User: An isoleucine in a loop of cytochrome c6, the target, is touched by several residues of a nanobody binder.

Target sequence: MRSILIFCSLLVTLLFTNPTENTFAGDLTAGEQIFNANCSACHAGGNNAIMPEKTLKKDILSDNNMNNITAITNQVKNGKNAMPAFGGRLADEDIENVATYVLDQSEKGWE

Starting binder: DVQLVESGGGLVQPGGSLRLSCAASESIFGIKLMAWYRQGPGEQRELVAVIFSNGLTGYADSVKGRFTISRDNAKNMVYLLMSNLRPEDTAVYYCNRKAKGPWGQGTQVTVSS

Predicted complex (target, then binder):
């Protein structure tokens, strides 16, 4: 009986120490890797090497109604103007991860 | 410093075709992207097409389906094959690795209406 109470106390302690935010760290890490491999040739630091006014900075995303995951995901998947379409080259999950990374970085100022 | 020289422009009828060439002074093998831009009379320079070292391409909506960008790493060449040309395609065409200079002399394309 005392050993069961000690194990239950340890289990409750472990449950309280599990951070609720670990899933976001995994998605952002995957998103960064995808960004560096596929996007940084043009978008390093949230810039745009080929169309300098079309940046991934917070104010530019907001002005273009691109400050949300759905809009970013759609553009990465389908392309736009000279930006290539990544649908069929990246899985839908990878596209969502990179979109999450882009939005997160835009809020942080591309630190 | 990589020098880029554009050539292959000329006078062409609407509906015609032209192939522009961009000769690099050094190997382009490690260059991650190359692009074509154009500038019409009194207009700002605009992006036309981009090609990445992995073979991905992108096109301005105004030329999509009519223009094809390609690269030949062995010859240090980037090409723009232009088909079904229209009067609004009249411009000086430039190749570059980015939207910021330096720019070459470009090659004039004139599509007579």
């Amino acid at each position: 009986m005392r050993s069961i109470l000690i194990f239950c106390s340890l289990l409750v302690t472990l449950l309280f120490t599990n951070p609720t935010e670990n899933t976001f760290a995994g998605d952002l890490t995957a998103g960064e890797q995808i960004f560096n491999a596929n996007c940084s040739a043009c978008h390093a630091g949230g810039n745009n090497a080929i169309m300098p006014e079309k940046t991934l900075k917070k104010d530019i995303l907001s002005d273009n109604n691109m400050n949300n995951i759905t809009a970013i995901t759609n553009q990465v998947k389908n392309g736009k103007n000279a930006m290539p379409a990544f649908g069929g080259r990246l899985a839908d999950e990878d596209i969502e991860n990179v979109a999450t990374y882009v939005l997160d970085q835009s809020e942080k100022g591309w630190e | 410093d990589v020098q880029l020289v554009e050539s292959g422009g000329g006078l062409v009828q609407p509906g015609g075709s032209l192939r522009l060439s961009c000769a690099a002074s050094e190997s382009i093998f490690g260059i991650k992207l190359m692009a074509w831009y154009r500038q019409g009379p009194g207009e700002q320079r605009e992006l036309v097409a981009v090609i990445f070292s992995n073979g991905l391409t992108g096109y301005a909506d105004s030329v999509k389906g009519r223009f094809t960008i390609s690269r030949d790493n062995a010859k240090n060449m980037v090409y723009l094959l232009m088909s079904n040309l229209r009067p609004e395609d009249t411009a000086v065409y430039y190749c570059n690795r980015k939207a910021k200079g330096p720019w070459g002399q470009g090659t004039q394309v004139t599509v007579s209406s």

How do the two meet?

Reply: That isoleucine is I50, with each chain numbered sequentially rather than by an antibody scheme. The binder's L33, L47, V50 and A99 pack against it, and Y37 hydrogen-bonds to its backbone. Binder CDR2 covers a second target loop around P84 and F86. All structures here are computed rather than measured, as is every verdict on whether binding rises, falls or holds.

User: The first trial is K98->R in binder CDR3, where the lysine grazes target A49. Does the binder become less sticky?

Reply: No, it is predicted to be about equally sticky. Arginine rests more fully against A49, but the swap keeps a long, positive side chain and apparently changes little. The starting design remains the current lead.

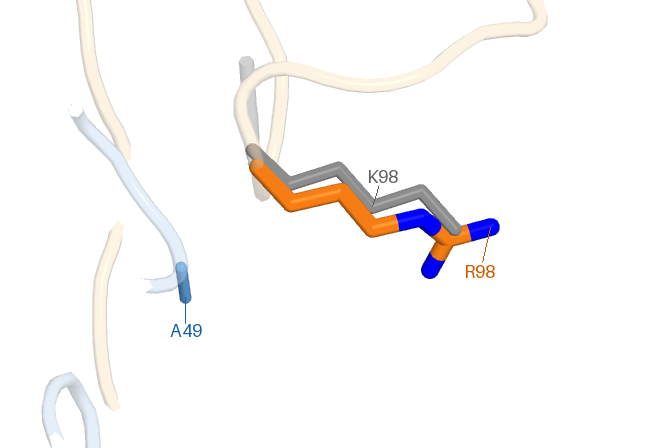
K98->R near target A49, with the old side chain gray, the new one orange and target residues blue. Only one of the repeated predictions is pictured each time, with dashes for its possible hydrogen bonds; the text counts only contacts that most of the models share.

User: Binder T57, in CDR2, only brushes target P84. Is T57->Q a downgrade from the current lead?

Reply: No, the prediction is essentially a lateral move. Glutamine is just as peripheral to P84, so its extra length seems to find no use. Threonine stays.

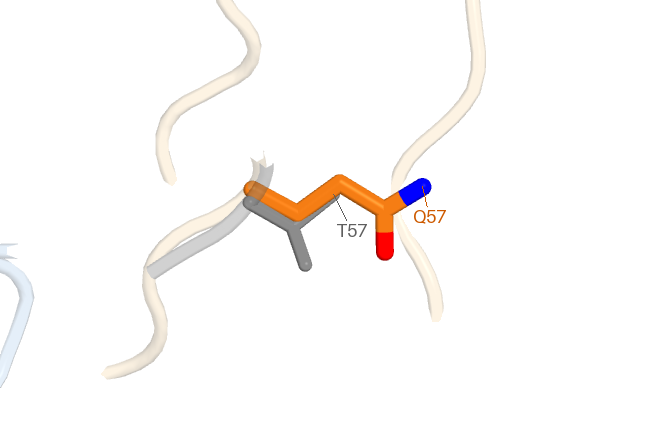
T57->Q, with no target residue close enough to be drawn.

User: Binder F52, also in CDR2, lies against target A41 and P84. Is binding with F52->W stronger or weaker?

Reply: Weaker, as modelled. Tryptophan keeps P84 but loses A41, although binder K98 gains contact with A49. The larger ring may fit poorly between the target's helix and loop, and it is not kept.

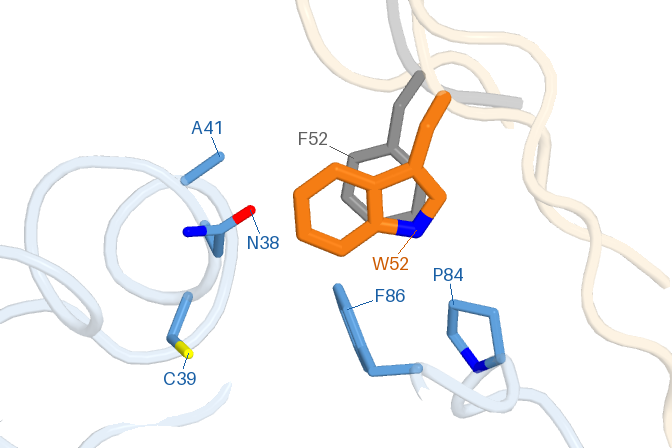
F52->W beside target N38, C39, A41, P84 and F86.

User: Binder G58 in CDR2 makes slight contact with target A82 and P84. How does G58->F change affinity?

Reply: It is predicted to lower it sharply. No reliable bound arrangement emerges, so there are no new contacts to describe. Glycine may be what lets the binder lie close to this loop, and it stays.

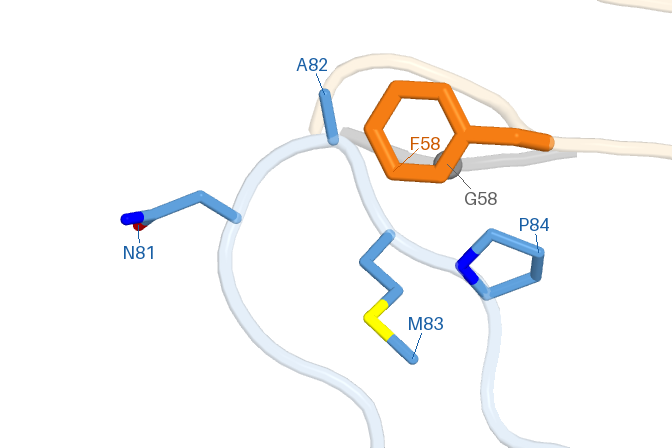
G58->F with target N81, A82, M83 and P84.

User: Binder N54, in CDR2, just reaches target R89. Is the binder worse after N54->F?

Reply: No, it is predicted to bind better. The ring packs against target N38, F86 and R89, while binder F52 loses A41. Phenylalanine plausibly covers surface that the small, polar asparagine leaves open, since it suits both an aromatic neighbor and arginine's flat end. This becomes the current lead.

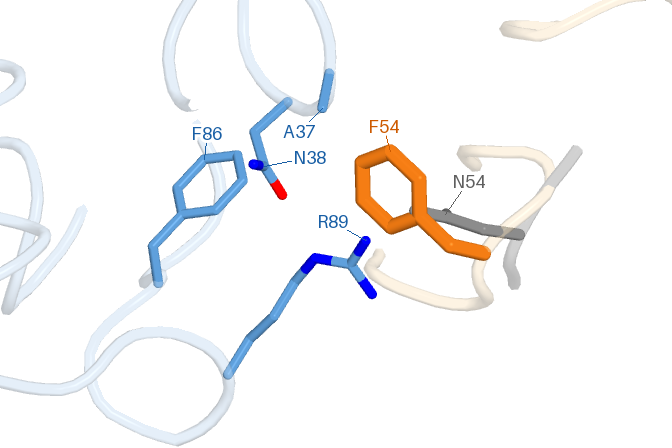
N54->F among target A37, N38, F86 and R89.

User: The next trial pairs L33->I in CDR1 with K98->I. The leucine now contacts target A41, C42 and I50, and the lysine contacts A49. Does the pair do anything to binding?

Reply: Yes, it greatly weakens predicted binding. Binder I98 still meets A49, but I33 keeps only A41. Binder Y37 also loses its hydrogen bond to I50, and L47 loses target M51 and A82. Isoleucine's branch near the backbone may disturb the fit around I50, though neither mutation can be blamed alone. Both are dropped.

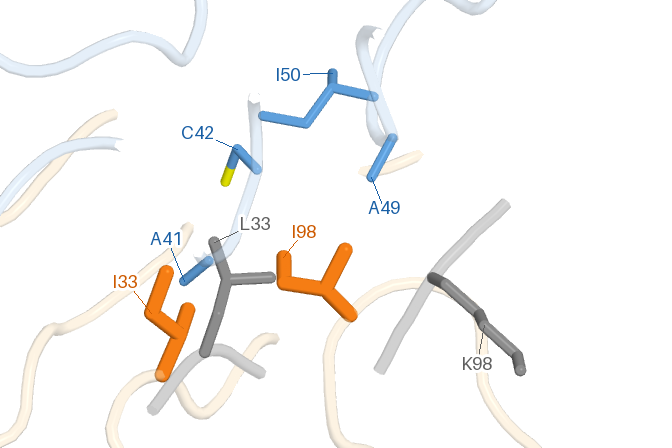
L33->I and K98->I with target A41, C42, A49 and I50.

User: Binder A99, in CDR3, forms a backbone-to-backbone hydrogen bond with target A49 and nestles against I50 and P52. Does A99->L make the binder less sticky?

Reply: Yes, far less sticky in the prediction. Leucine only skims A49 and I50, and the backbone bond disappears. So do binder Y37's bond to I50 and binder V50's contact with A82. The added bulk probably pushes the backbones apart, and alanine is retained.

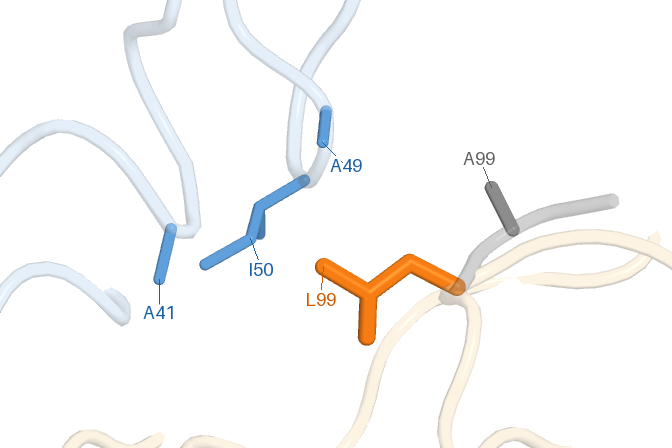
A99->L near target A41, A49 and I50, with the old binder laid onto the new pose.

User: Binder Y59 in CDR2 hydrogen-bonds to target A82, backbone to backbone. Should Y59->S be considered a downgrade?

Reply: No, it is a predicted upgrade, and the new current lead. Serine only lightly touches N81 and A82, while binder V50 shifts its packing from A82 to P84. These contacts do not explain the gain, though they suggest the tyrosine ring is dispensable.

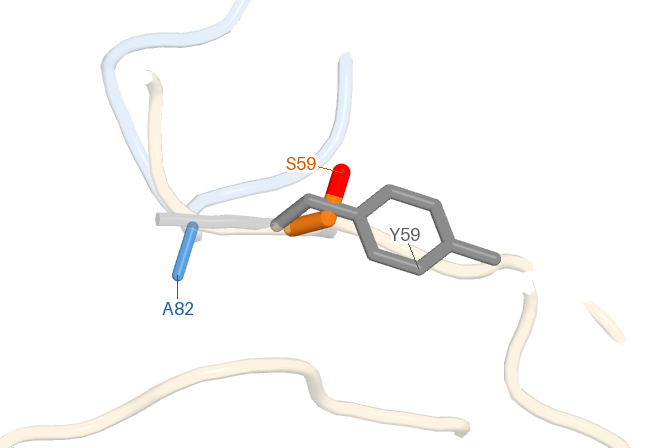
Y59->S next to target A82.

User: Now take V50->M with F52->M, both in CDR2. The valine touches target I50 and P84, and the phenylalanine touches P84. Stronger or weaker?

Reply: Stronger, by the prediction. Binder M50 keeps both of valine's partners, M52 packs on F86 instead of P84, and K98 eases away from A49. Flexible, nonpolar methionines may conform better to this surface, but this trial cannot divide the credit. Both enter the current lead.

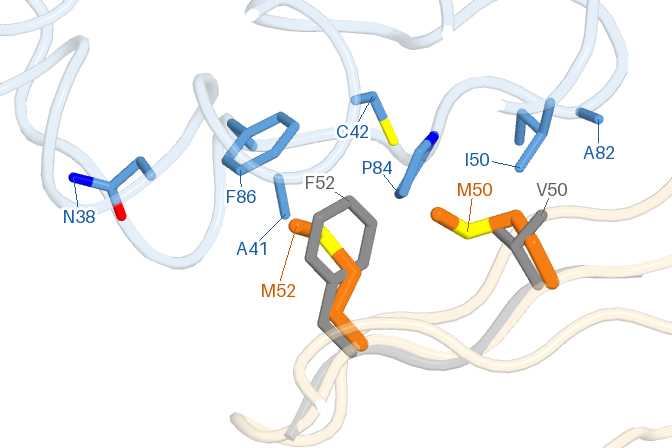
V50->M and F52->M amid target N38, A41, C42, I50, A82, P84 and F86.

User: Binder L56 in CDR2 rests on target P84 and F86, while K98 now grazes A49 and I50. How does L56->P with K98->G change affinity?

Reply: It probably leaves it unchanged, according to the model. Proline keeps both contacts and adds R89, and glycine remains marginal to A49 and I50. A compact nonpolar residue seems adequate at 56, and the lysine side chain seems to add little, though the effects could offset each other. Neither is adopted.

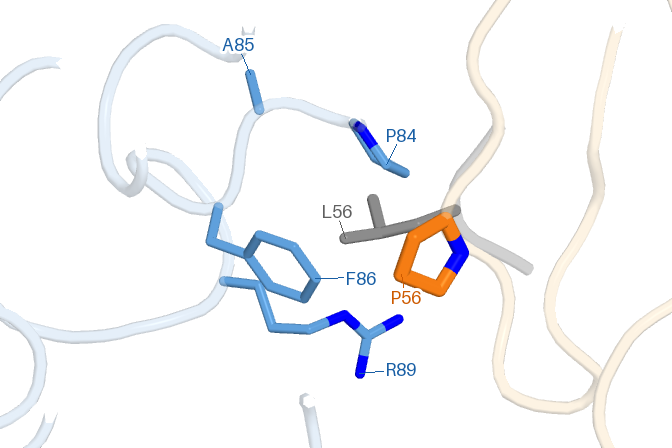
L56->P by target P84, A85, F86 and R89.

User: In the current lead, binder L33 touches target C42 and I50. Is the binder worse after L33->P?

Reply: Yes, it is expected to bind worse. Proline contacts A41 and C42 but misses I50, which binder M50 also loses, while K98 gains A49. Losing the reach to I50 is a likely cause, and the earlier isoleucine variant shares that loss. Leucine stays.

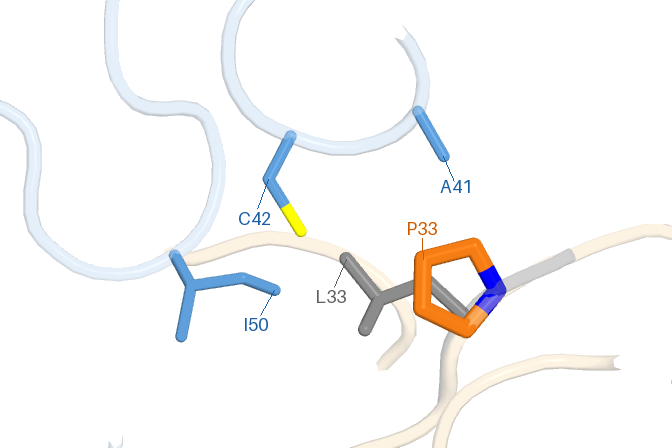
L33->P facing target A41, C42 and I50.

User: Does L56->W, replacing the binder leucine on target P84 and F86, do anything to binding?

Reply: Yes, it weakens modelled binding by a large margin. Tryptophan touches P84, F86 and R89, but binder F54 loses F86. The big ring may crowd its neighbor off that surface, and the current lead is unchanged.

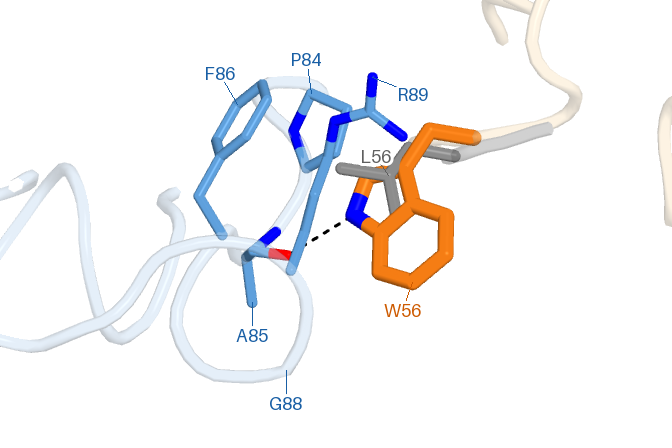
L56->W alongside target P84, A85, F86, G88 and R89.

User: Another trial combines L56->N with R97->K in CDR3. The leucine sits on target P84 and F86, and the arginine brushes I50. Is the binder less sticky?

Reply: Yes, it is computed to be less sticky. Asparagine keeps P84 and hydrogen-bonds to the backbone of A85, but gives up F86. Lysine brushes I50 much as arginine does. A polar bond may be a poor trade for nonpolar packing here, although the two mutations are not separated. Neither carries forward.

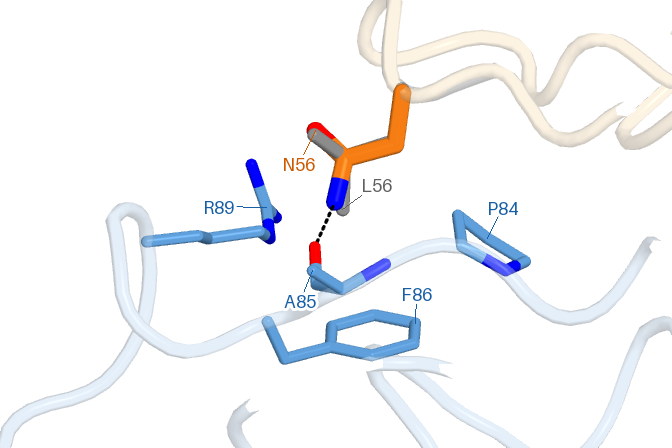
L56->N with target P84, A85, F86 and R89.

User: Is G58->V a downgrade, at the binder glycine that skims target A82 and P84?

Reply: Yes, a steep predicted downgrade. As with phenylalanine, the model finds no dependable way to seat the binder. Even a modest side chain may lack room, or the backbone may need a shape that glycine adopts more easily. Glycine remains.

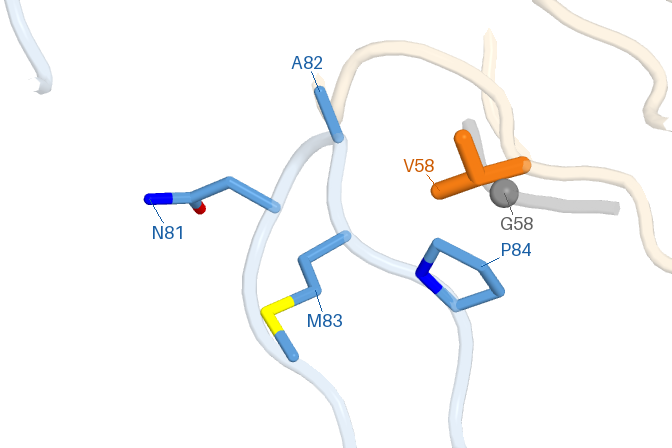
G58->V near target N81, A82, M83 and P84.

User: Binder M50 spans target I50 and P84. With the reversion M50->V, is binding stronger or weaker?

Reply: Neither; it is predicted to be about equal. Valine reaches the same two residues, which suggests that the earlier paired gain comes mainly from F52->M. The current lead keeps M50.

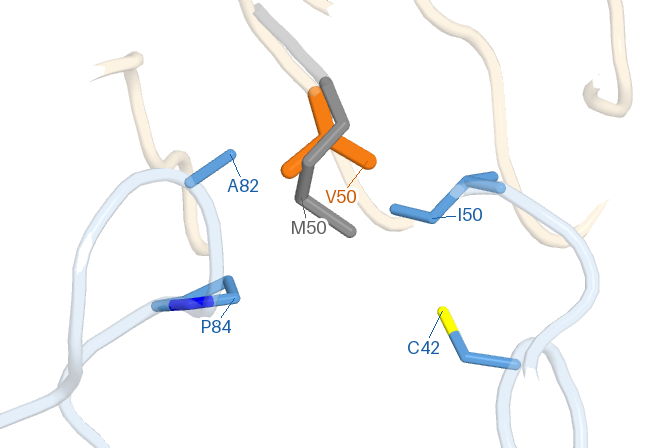
M50->V with target C42, I50, A82 and P84.

User: How does L56->F change affinity, given the binder leucine's hold on target P84 and F86?

Reply: The prediction is that it lowers it. Phenylalanine adds A85 and R89 to those contacts and binder K98 gains A49, but F54 loses N38. As with tryptophan, an aromatic ring here seems to unsettle F54, so leucine is kept.

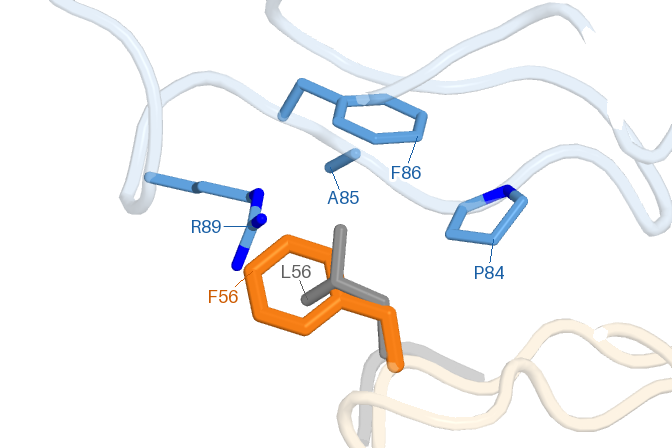
L56->F against target P84, A85, F86 and R89.

User: Consider M50->L with A99->V. The binder methionine touches target I50 and P84, and the alanine bonds to A49's backbone and contacts I50 and P52. Is the binder worse?

Reply: Yes, it is predicted to bind worse. Leucine keeps methionine's contacts and adds A82, while valine preserves all of alanine's, so the contacts offer no explanation. Crowding at 99 would fit the leucine result there, but either mutation could be responsible. Both are set aside.

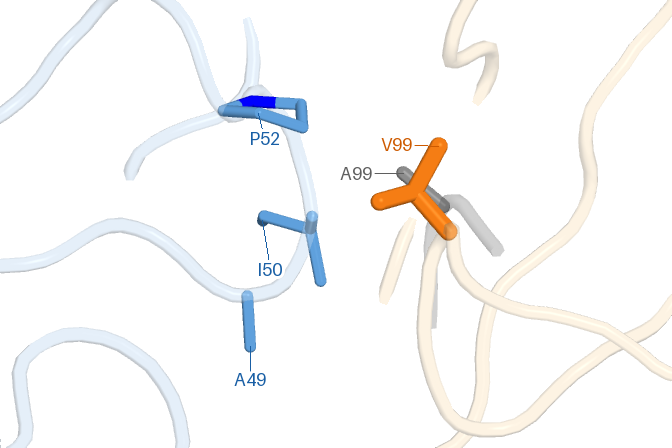
A99->V beside target A49, I50 and P52.

User: Which design is best overall?

Reply: The one carrying V50->M, F52->M, N54->F and Y59->S. It is predicted to bind far better than the start, with a confidently modelled interface.

Final binder: DVQLVESGGGLVQPGGSLRLSCAASESIFGIKLMAWYRQGPGEQRELVAMIMSFGLTGSADSVKGRFTISRDNAKNMVYLLMSNLRPEDTAVYYCNRKAKGPWGQGTQVTVSS

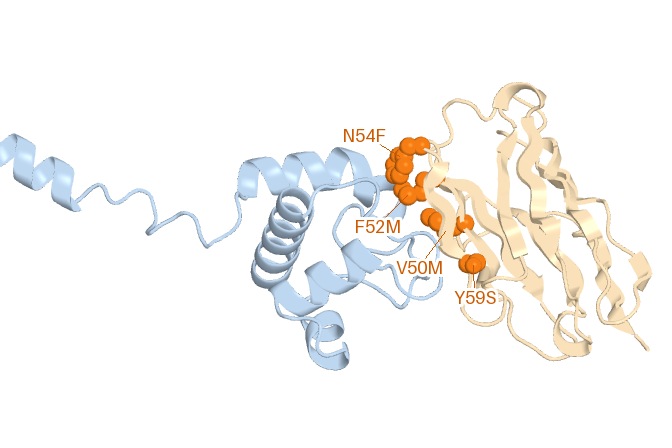
The whole final complex, with the target pale blue, the binder pale orange and side chains that differ from the start as orange spheres.

User: What does this target want from a binder?

Reply: The predictions favor nonpolar packing on two patches. Around target I50, that means binder L33 and L47, methionine or valine at 50, and a small alanine at 99. Around target P84, F86 and R89, it means a flexible methionine at 52, an aromatic ring at 54, and leucine or possibly proline at 56.

Hydrogen bonds to the target's backbone accompany this packing: binder Y37 to I50, A99 to A49, D61 and K64 to N81, and S59 to A82, a bond present in the final model. Binder positions 57 and 98 appear more forgiving.

The predictions argue against replacing binder G58, enlarging A99, putting tryptophan at 52 or aromatic rings at 56, and any change at 33 that gives up target I50.